Study Questions on Binder Design: (2Fe-2S) Ferredoxin Domain-Containing Protein

The target is a (2Fe-2S) ferredoxin domain-containing protein from Nitrobacteraceae.

Target sequence: MPEKSSKSASPMLVRPRRAAPVLVCRKCLKRSDEGRDVGRALKSELKARRPDGLKPAKLVMTGCFGLCPKRSIVVASGASLQRQEYVLVEDRDQVPRALALLNGERDG

Starting design, the first working design: SREEREELKEFLKDFRRRLQKMSKEELRAALQELDEKLSRHISDKRVRPYIAAFLRFLENRLENGPIEDVKEVIAALLDYILDMLDDES

Co-folded model of the target and the binder:
Amino acid sequence: MPEKSSKSASPMLVRPRRAAPVLVCRKCLKRSDEGRDVGRALKSELKARRPDGLKPAKLVMTGCFGLCPKRSIVVASGASLQRQEYVLVEDRDQVPRALALLNGERDG
Amino acid sequence: SREEREELKEFLKDFRRRLQKMSKEELRAALQELDEKLSRHISDKRVRPYIAAFLRFLENRLENGPIEDVKEVIAALLDYILDMLDDES
Repeated sequence: MPEKSSKSASPMLVRPRRAAPVLVCRKCLKRSDEGRDVGRALKSELKARRPDGLKPAKLVMTGCFGLCPKRSIVVASGASLQRQEYVLVEDRDQVPRALALLNGERDG
Repeated sequence: SREEREELKEFLKDFRRRLQKMSKEELRAALQELDEKLSRHISDKRVRPYIAAFLRFLENRLENGPIEDVKEVIAALLDYILDMLDDES
């Protein structure tokens, strides 16, 4: 007896093991006087953050997002890209706040 | 199913292994296939919107940017998905 099954694939249950990647504009990092310190702070802060027991997000350098500020570094994540939002970071002290904004935290 | 999970993992591993040698045309085709497979199989609210956003970003960058930058982001995305699928042991 032939079995007739649904044409659509079955959904998979998945469990995230690492936070989604964070993207940073490579040109911004090279152009900004603060770029080296910001890049290091981004890596350090991501490594320190362990949301829900996940492995730290990887920081990935990428090309220009189309926002080429002279004194800021453009950063994005999957969540911020979904919202069509970018965060501009001026110096290393702004990094913890910037990562919170990427995650959608809006308190002042 | 377990079989579908293993098939997806095999596709991702093959893509990851070949990534650095792929041409733009090969990448476009592979990203389209990846998008189709992930859309079909992954519905988890914590990951699907982010994966979709990354794929849309990658498709735009492939047409407009240096291929090496695109490969770096693809590598990170593939590693993220593979880690998420490799959930036991």

Every structure here, and every verdict on binding, comes from computation and not from laboratory measurement, so whether any of these designs really binds is unknown.

1. Binder residue Asp83, in helix 4, packs on the target's Arg17 and forms a salt bridge with its Lys55. Does Asp83Glu reduce how well the binder is predicted to hold onto the target? No, the predicted hold becomes clearly firmer, and this design becomes the working design. Glu83 keeps both contacts and adds a salt bridge with the target's Arg18. A likely reason is length: glutamate carries the same negative charge on a slightly longer side chain, which may let it serve more of this positively charged patch.

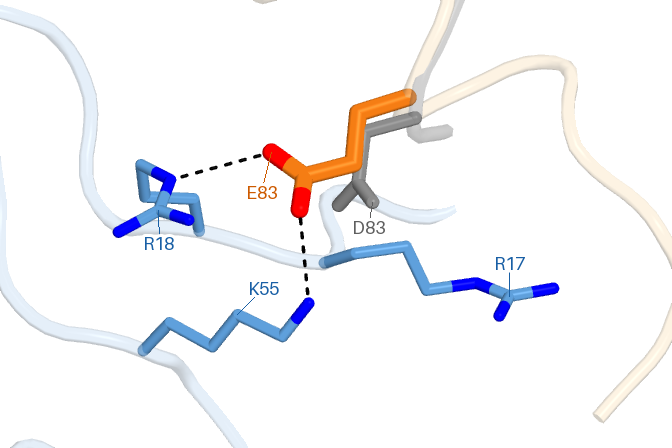
Asp83Glu in close-up, with the old side chain in gray, the new one in orange and the target's Arg17, Arg18 and Lys55 in blue. The close-ups each come from a single predicted structure, whose polar contacts are dashed; some don't hold up in repeat predictions, and the text doesn't count them.

2. Ala53 sits in the binder's helix 3, where it packs on the target's Leu81 and Gln82. Would you expect Ala53Glu to loosen the binder's predicted hold? Yes, it loosens it by a large margin, and the working design stays as it was. Glu53 still packs on Leu81 and Gln82, and binder residues Val73 and Met84 gain contacts with Val60 and Pro16, but the neighboring Phe54 loses its contact with Leu81. Probably a larger, charged side chain is a poor match for a spot beside a leucine.

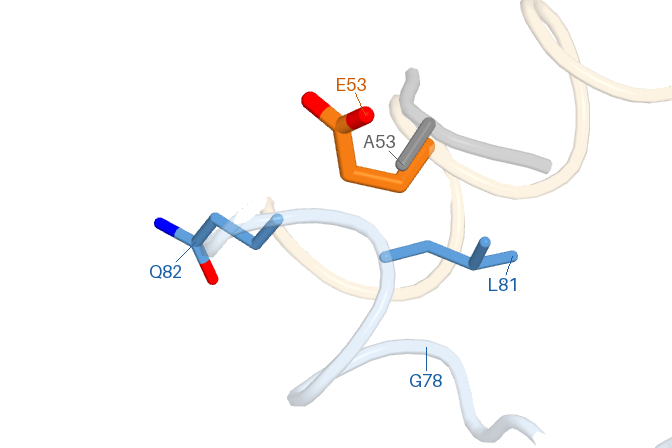
Ala53Glu in close-up, with the target's Gly78, Leu81 and Gln82.

3. Two substitutions now arrive together, Arg5Ile and His41Tyr. In the binder's helix 1, Arg5 packs on the target's Met12, and its side chain hydrogen-bonds to the backbone of Leu13. In helix 2, His41 also packs on Met12 and shares a backbone-to-backbone hydrogen bond with it. Is this pair bad news for predicted binding? Yes, predicted binding clearly suffers, and the working design is kept. Tyr41 preserves both of the histidine's contacts. Ile5 still packs on Met12 but has lost the hydrogen bond, as expected of a side chain with no polar group. Binder residue Leu8 also loses Met12, while Met84 gains Pro16. The pair alone cannot show which substitution does the harm.

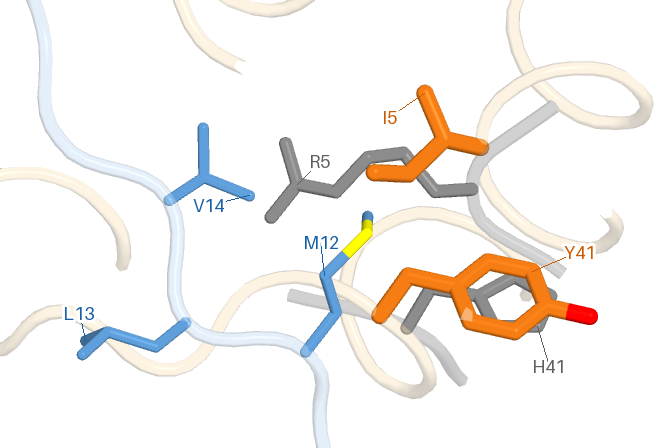
Arg5Ile and His41Tyr in close-up, with the target's Met12, Leu13 and Val14.

4. His41 is still in the working design, packing on the target's Met12 and bonded to it backbone to backbone. Does His41Met reduce how well the binder is predicted to hold on? Yes, the predicted hold is clearly reduced, so the histidine stays. Met41 shows the same two contacts as before, and nothing else at the interface is seen to change. The contacts therefore don't explain this result.

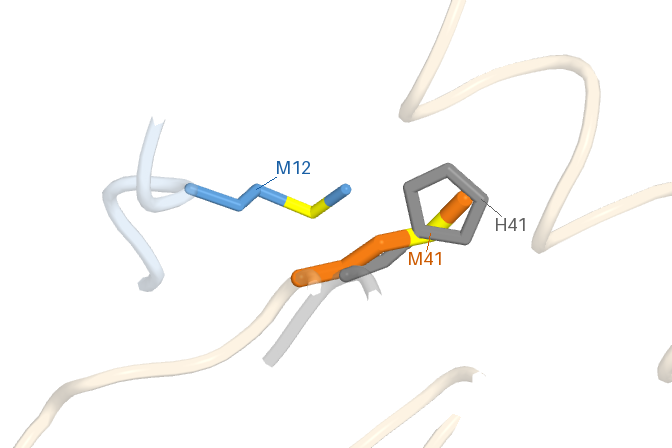
His41Met in close-up, with the target's Met12.

5. Arg5 is also still in place, packing on the target's Met12 and hydrogen-bonding through its side chain to the backbone of Leu13. Would you expect Arg5Pro to loosen the predicted hold? Yes, it clearly loosens, and the working design does not change. Pro5 keeps the packing on Met12 but not the hydrogen bond. Binder residue Leu8 again loses Met12, and Met84 again gains Pro16. Here position 5 is changed alone, and the likely cost is the arginine's polar, hydrogen-bonding group, which proline's side chain lacks.

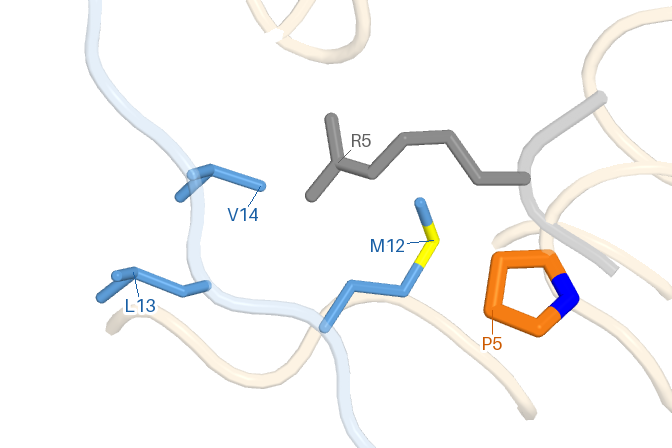
Arg5Pro in close-up, with the target's Met12, Leu13 and Val14.

6. Another pair: Pro49Ile and Glu72Met. Pro49, in the binder's helix 3, only grazes the target's Gln82. Glu72, in helix 4, forms a salt bridge with the target's Arg26. Is this pair bad news for predicted binding? Yes, it comes out clearly worse, and the working design stands. Ile49 now packs on Gln82, Met72 packs on the target's Met61, and the side chain of the binder's Ser43 gains a hydrogen bond to the backbone of Met12. What disappears is the salt bridge, since methionine has no charge to offer Arg26. That loss may matter most, but the two substitutions were not separated.

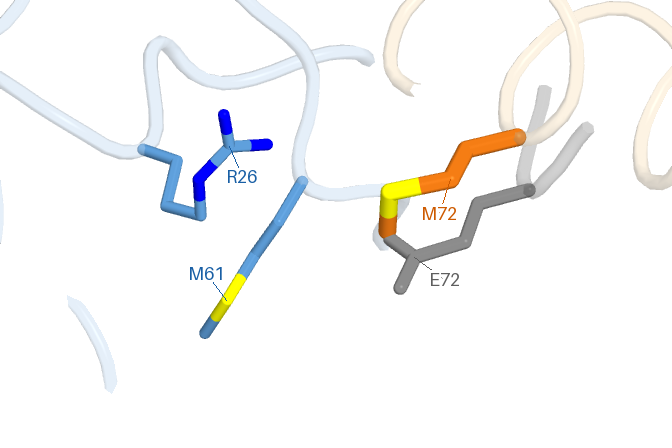
Glu72Met in close-up, with the target's Arg26 and Met61.

7. Ser43 lies in the loop after the binder's helix 2 and makes only slight contact with the target's Pro11. Does Ser43Leu reduce how well the binder is predicted to hold on? Yes, the hold is clearly reduced in the prediction, and Ser43 remains. Leu43 does pack on the target's Val14, and its neighbor Ile42 gains Pro11. Yet His41 loses its backbone-to-backbone hydrogen bond with Met12. Perhaps the bulkier side chain disturbs this stretch of the binder, at a cost the new greasy contacts don't repay.

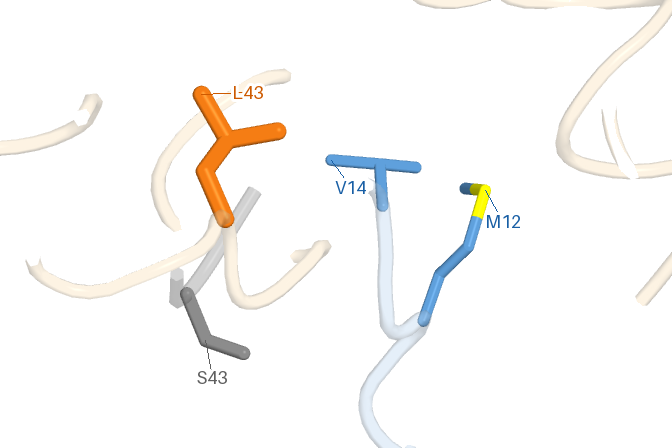
Ser43Leu in close-up, with the old binder laid onto the new pose and the target's Met12 and Val14 drawn.

8. Val73, in the binder's helix 4, packs on the target's Leu23 and Thr62. Would you expect Val73Leu to loosen the predicted hold? Yes, and by a large margin, so the valine is kept. Leu73 holds on to Thr62 but loses Leu23. In helix 3, Ala53 loses Leu81 and Phe54 loses Gly78. Both side chains are greasy, so size is the likelier problem: leucine may be too big for a snug place.

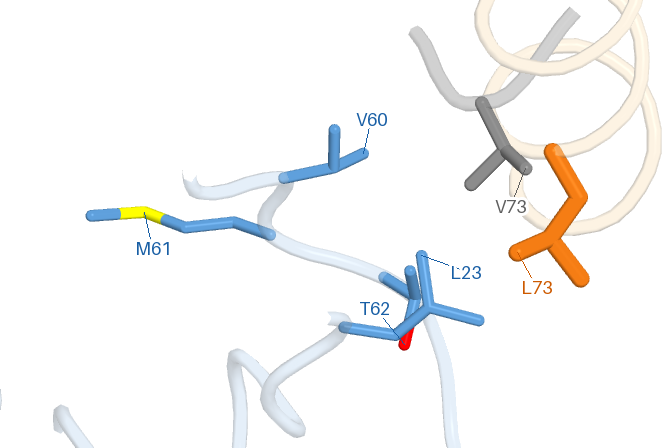
Val73Leu in close-up, with the target's Leu23, Val60, Met61 and Thr62.

9. Phe54, in the binder's helix 3, packs on the target's Pro21, Leu23, Gly78 and Leu81. Is Phe54Tyr bad news for predicted binding? No, it is very good news: predicted binding rises by a large margin, and this design becomes the working design. Tyr54 keeps all four contacts, adds packing on Ala20 and Ser77, and makes side-chain hydrogen bonds to the backbone of Pro21 and Gly78. The likely reason is that tyrosine keeps the aromatic ring and adds a hydroxyl group, which can hydrogen-bond where phenylalanine cannot.

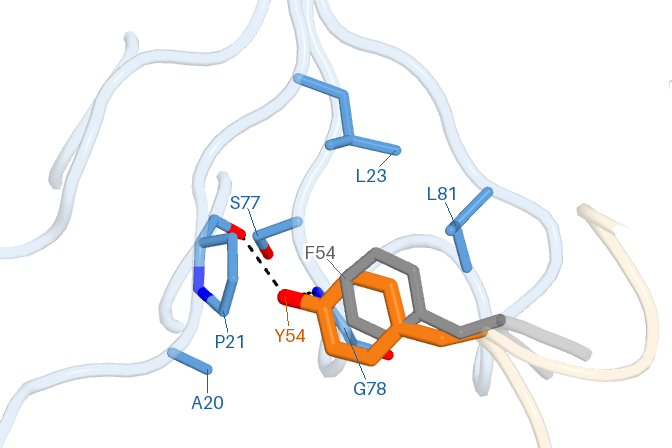
Phe54Tyr in close-up, with the target's Ala20, Pro21, Leu23, Ser77, Gly78 and Leu81.

10. Glu88 is in the tail at the binder's C-terminal end and has no lasting contact with the target. Does Glu88Ser reduce how well the binder is predicted to hold on? No, the predicted hold is essentially unaffected, and the working design is kept. Ser88 has no lasting contact either, so there is little here for a substitution to gain or lose.

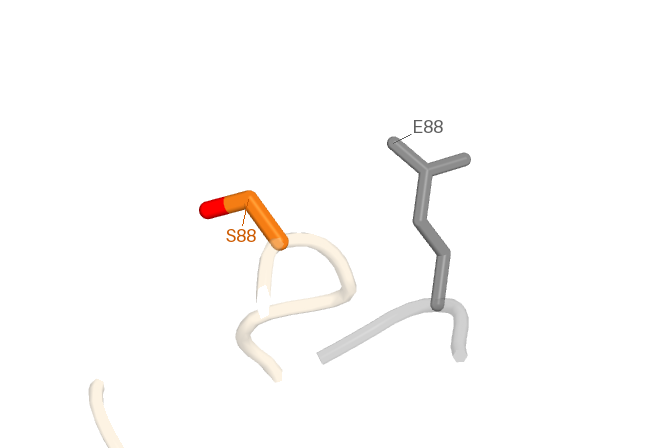
Glu88Ser in close-up, with the old binder laid onto the new pose and no target residue close enough to be drawn.

11. Glu4, near the start of the binder's helix 1, lightly touches the target's Ala9, Ser10 and Met12. Would you expect Glu4Asp to loosen the predicted hold? No, it stays about the same, and the glutamate remains. Asp4 touches only Met12, again lightly, and binder residue Arg40 loses its packing on Ala9. The charge is unchanged and the contacts were slight to begin with, which probably explains the small effect.

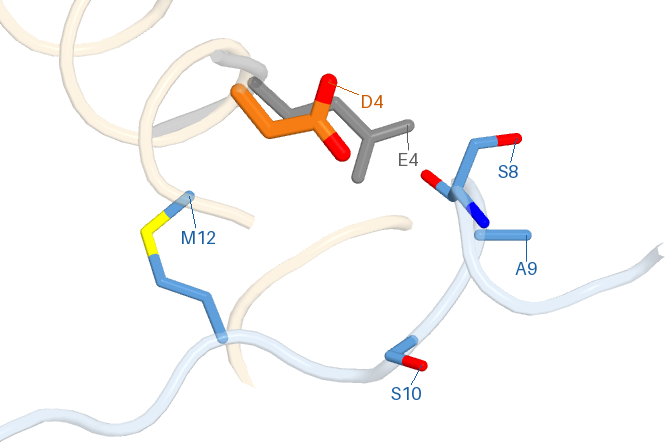
Glu4Asp in close-up, with the target's Ser8, Ala9, Ser10 and Met12.

12. Two substitutions come together once more, Ala53Gly and Gly65Gln. Ala53 packs on the target's Leu81 and Gln82, while Gly65, in the loop between the binder's helices 3 and 4, has no lasting contact. Is this pair bad news for predicted binding? No, it is good news: predicted binding is clearly better, and this design becomes the working design. Gly53 now only skims Gly78, Leu81 and Gln82. Gln65 packs on the target's Gly63, and its side chain hydrogen-bonds to the backbone of Gly63 and Cys64. Elsewhere, Tyr50 gains Ala20 and Arg61 gains a hydrogen bond to the backbone of Phe65, while Arg40 loses Ala9 and Asp69 loses its packing on Gly63. Glutamine's polar side chain plausibly helps, but the pair was never split, so neither substitution can claim the gain.

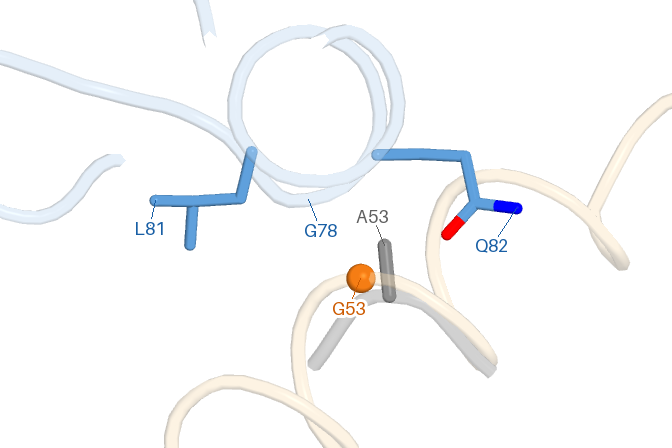
Ala53Gly in close-up, with the target's Gly78, Leu81 and Gln82.

13. Met84, near the end of the binder's helix 4, packs on the target's Val14 and shares a backbone-to-backbone hydrogen bond with Arg15. Does Met84Ala reduce how well the binder is predicted to hold on? Yes, the predicted hold is greatly reduced, and the methionine stays. Ala84 keeps the backbone bond but loses Val14. Tyr80 picks up Pro16, Arg18 and Ala19, while Asp44 loses Val14, Arg46 loses Pro16 and Tyr50 loses Ala20. Alanine is probably too small to fill the space methionine occupies.

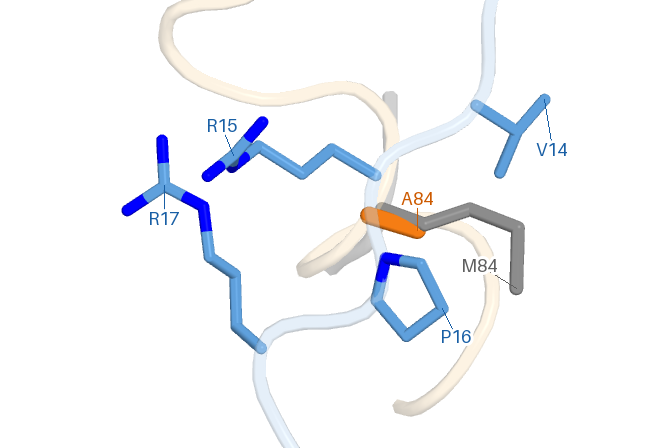
Met84Ala in close-up, with the target's Val14, Arg15, Pro16 and Arg17.

14. What of a larger side chain at the same place, where Met84 packs on the target's Val14 and bonds backbone to backbone with Arg15? Would you expect Met84Tyr to loosen the predicted hold? Yes, again by a large margin, and the working design is unchanged. Tyr84 packs on Val14, Arg15 and Pro16, but the backbone bond is gone. Farther off, Arg5 loses its hydrogen bond to the backbone of Leu13, and Leu8 and His41 both lose Met12. The bulky ring may be too large to fit without upsetting its surroundings.

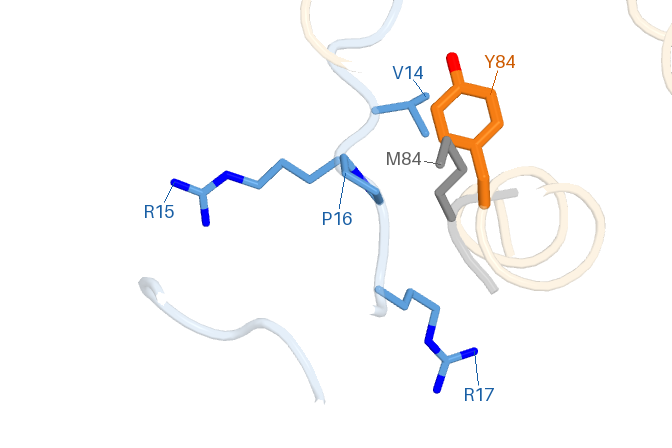
Met84Tyr in close-up, with the target's Val14, Arg15, Pro16 and Arg17.

15. Glu4 still brushes the target's Ala9, Ser10 and Met12. Is Glu4Asn, which removes the negative charge, bad news for predicted binding? No, it is neutral news, with binding predicted to be about the same, and the glutamate is kept. Asn4 has only a light touch on Met12. With such weak contacts, the charge at this position seems to matter little.

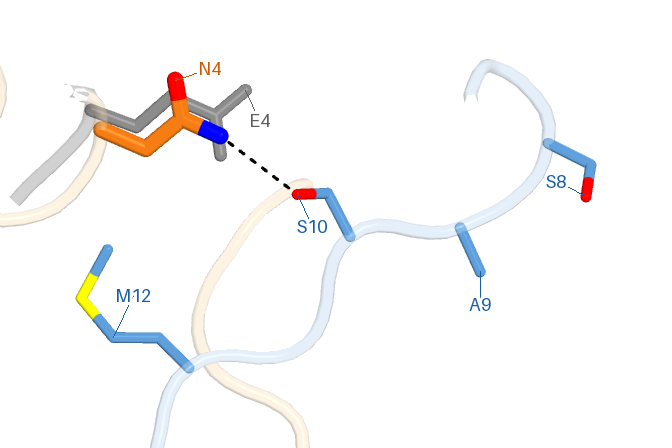
Glu4Asn in close-up, with the target's Ser8, Ala9, Ser10 and Met12.

16. An earlier substitution returns on the newer working design, where Glu88 now lightly touches the target's Arg17. Does Glu88Ser reduce how well the binder is predicted to hold on this time? No, the predicted hold is again about the same, and the working design stays. Ser88 has no lasting contact, so the glutamate's faint touch on Arg17 was probably worth little.

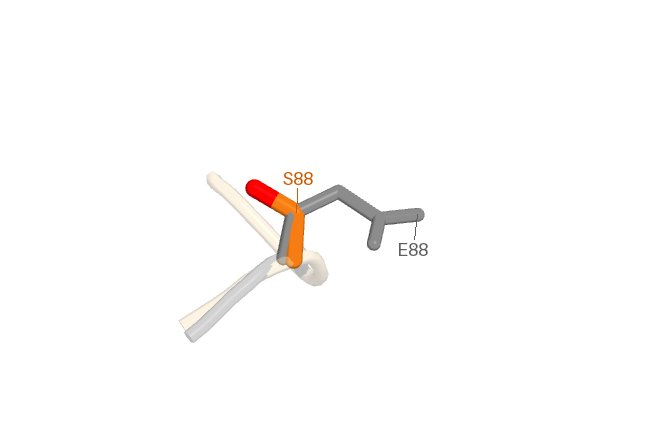
Glu88Ser in close-up on the newer working design, with no target residue close enough to be drawn.

17. Arg40, in the binder's helix 2, hydrogen-bonds through its side chain to the backbone of the target's Lys7. Would you expect Arg40Lys to loosen the predicted hold? No, it is about the same, and the arginine stays. Lys40 gives up that hydrogen bond and packs on Ala9 instead. Both side chains are long and positively charged, which may be why one can stand in for the other.

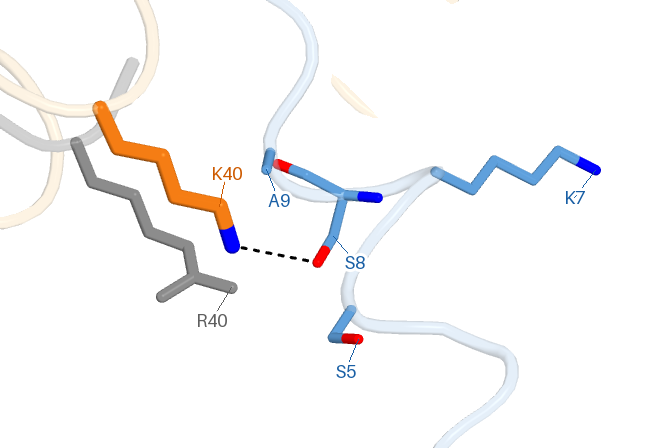
Arg40Lys in close-up, with the target's Ser5, Lys7, Ser8 and Ala9.

18. Ala76, in the binder's helix 4, packs on the target's Pro21. Is Ala76Asn bad news for predicted binding? Yes, predicted binding clearly suffers, and the alanine is kept. Asn76 loses Pro21 and packs on Val60. A polar side chain is probably a poor partner for these greasy neighbors.

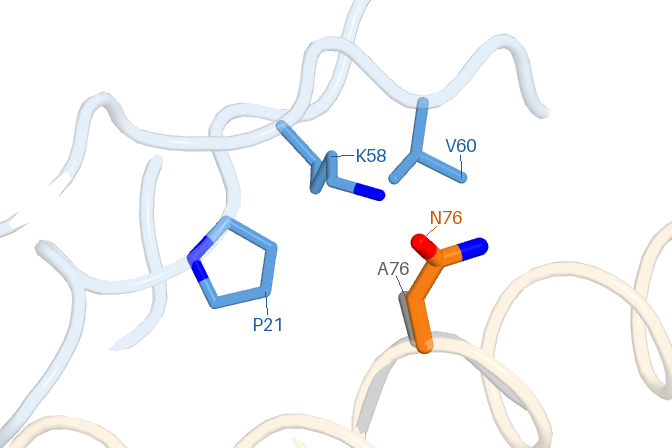
Ala76Asn in close-up, with the target's Pro21, Lys58 and Val60.

19. Tyr50, in the binder's helix 3, packs on the target's Ala20, Ser77, Gly78 and Ala79. Does Tyr50Ala reduce how well the binder is predicted to hold on? No, the predicted hold is about the same, and the working design is not replaced. Ala50 packs only on Gly78. The contacts would suggest a loss, so they don't explain this result; a broad set of contacts is not always a sign of importance.

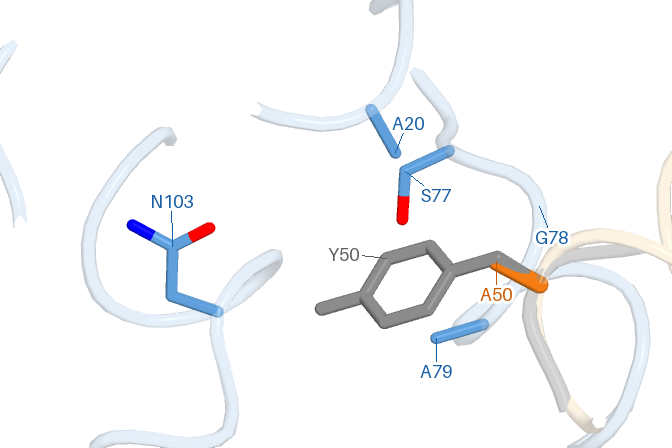
Tyr50Ala in close-up, with the target's Ala20, Ser77, Gly78, Ala79 and Asn103.

The best design overall is therefore the one from question 12, which carries Asp83Glu, Phe54Tyr, Ala53Gly and Gly65Gln. It is predicted to bind far better than the starting design.

Final design: SREEREELKEFLKDFRRRLQKMSKEELRAALQELDEKLSRHISDKRVRPYIAGYLRFLENRLENQPIEDVKEVIAALLDYILEMLDDES

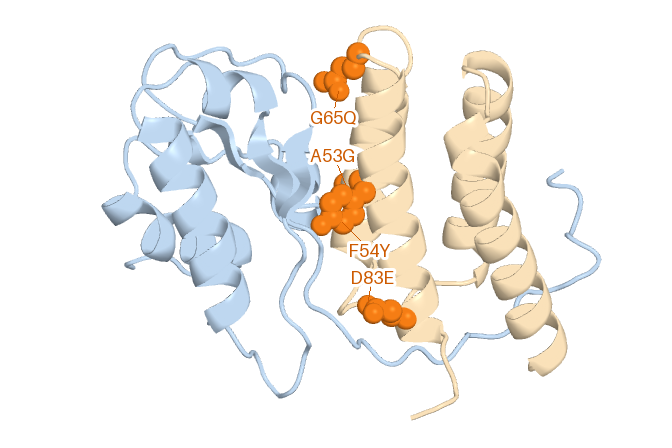
The whole final complex, with the target in pale blue, the binder in pale orange and the side chains that differ from the start as orange spheres.

What does this target want from a binder? The predictions favor a close-fitting, mostly greasy center with polar and charged contacts around it. At position 54 they favor tyrosine, an aromatic ring that can also hydrogen-bond to the target's backbone. Position 73 suits valine better than the larger leucine, and position 84 suits methionine better than either the smaller alanine or the bulkier tyrosine. Position 76 favors small, greasy alanine over polar asparagine.

Around that center, charge and hydrogen bonding matter. Glutamate at 83 suits the target's Arg17, Arg18 and Lys55. Arginine at 5 is favored for its side-chain hydrogen bond, and histidine at 41 is better left alone, though the contacts don't say why. An acid at 72, facing Arg26, and glutamine at 65 both look useful, but each was tested only alongside another substitution.

The predictions advise against a large charged residue at 53, where glycine is acceptable at least in company with Gln65, and against a bulky leucine at 43. Positions 4, 40, 50 and 88 tolerated the substitutions tried, so they look like freer places to vary.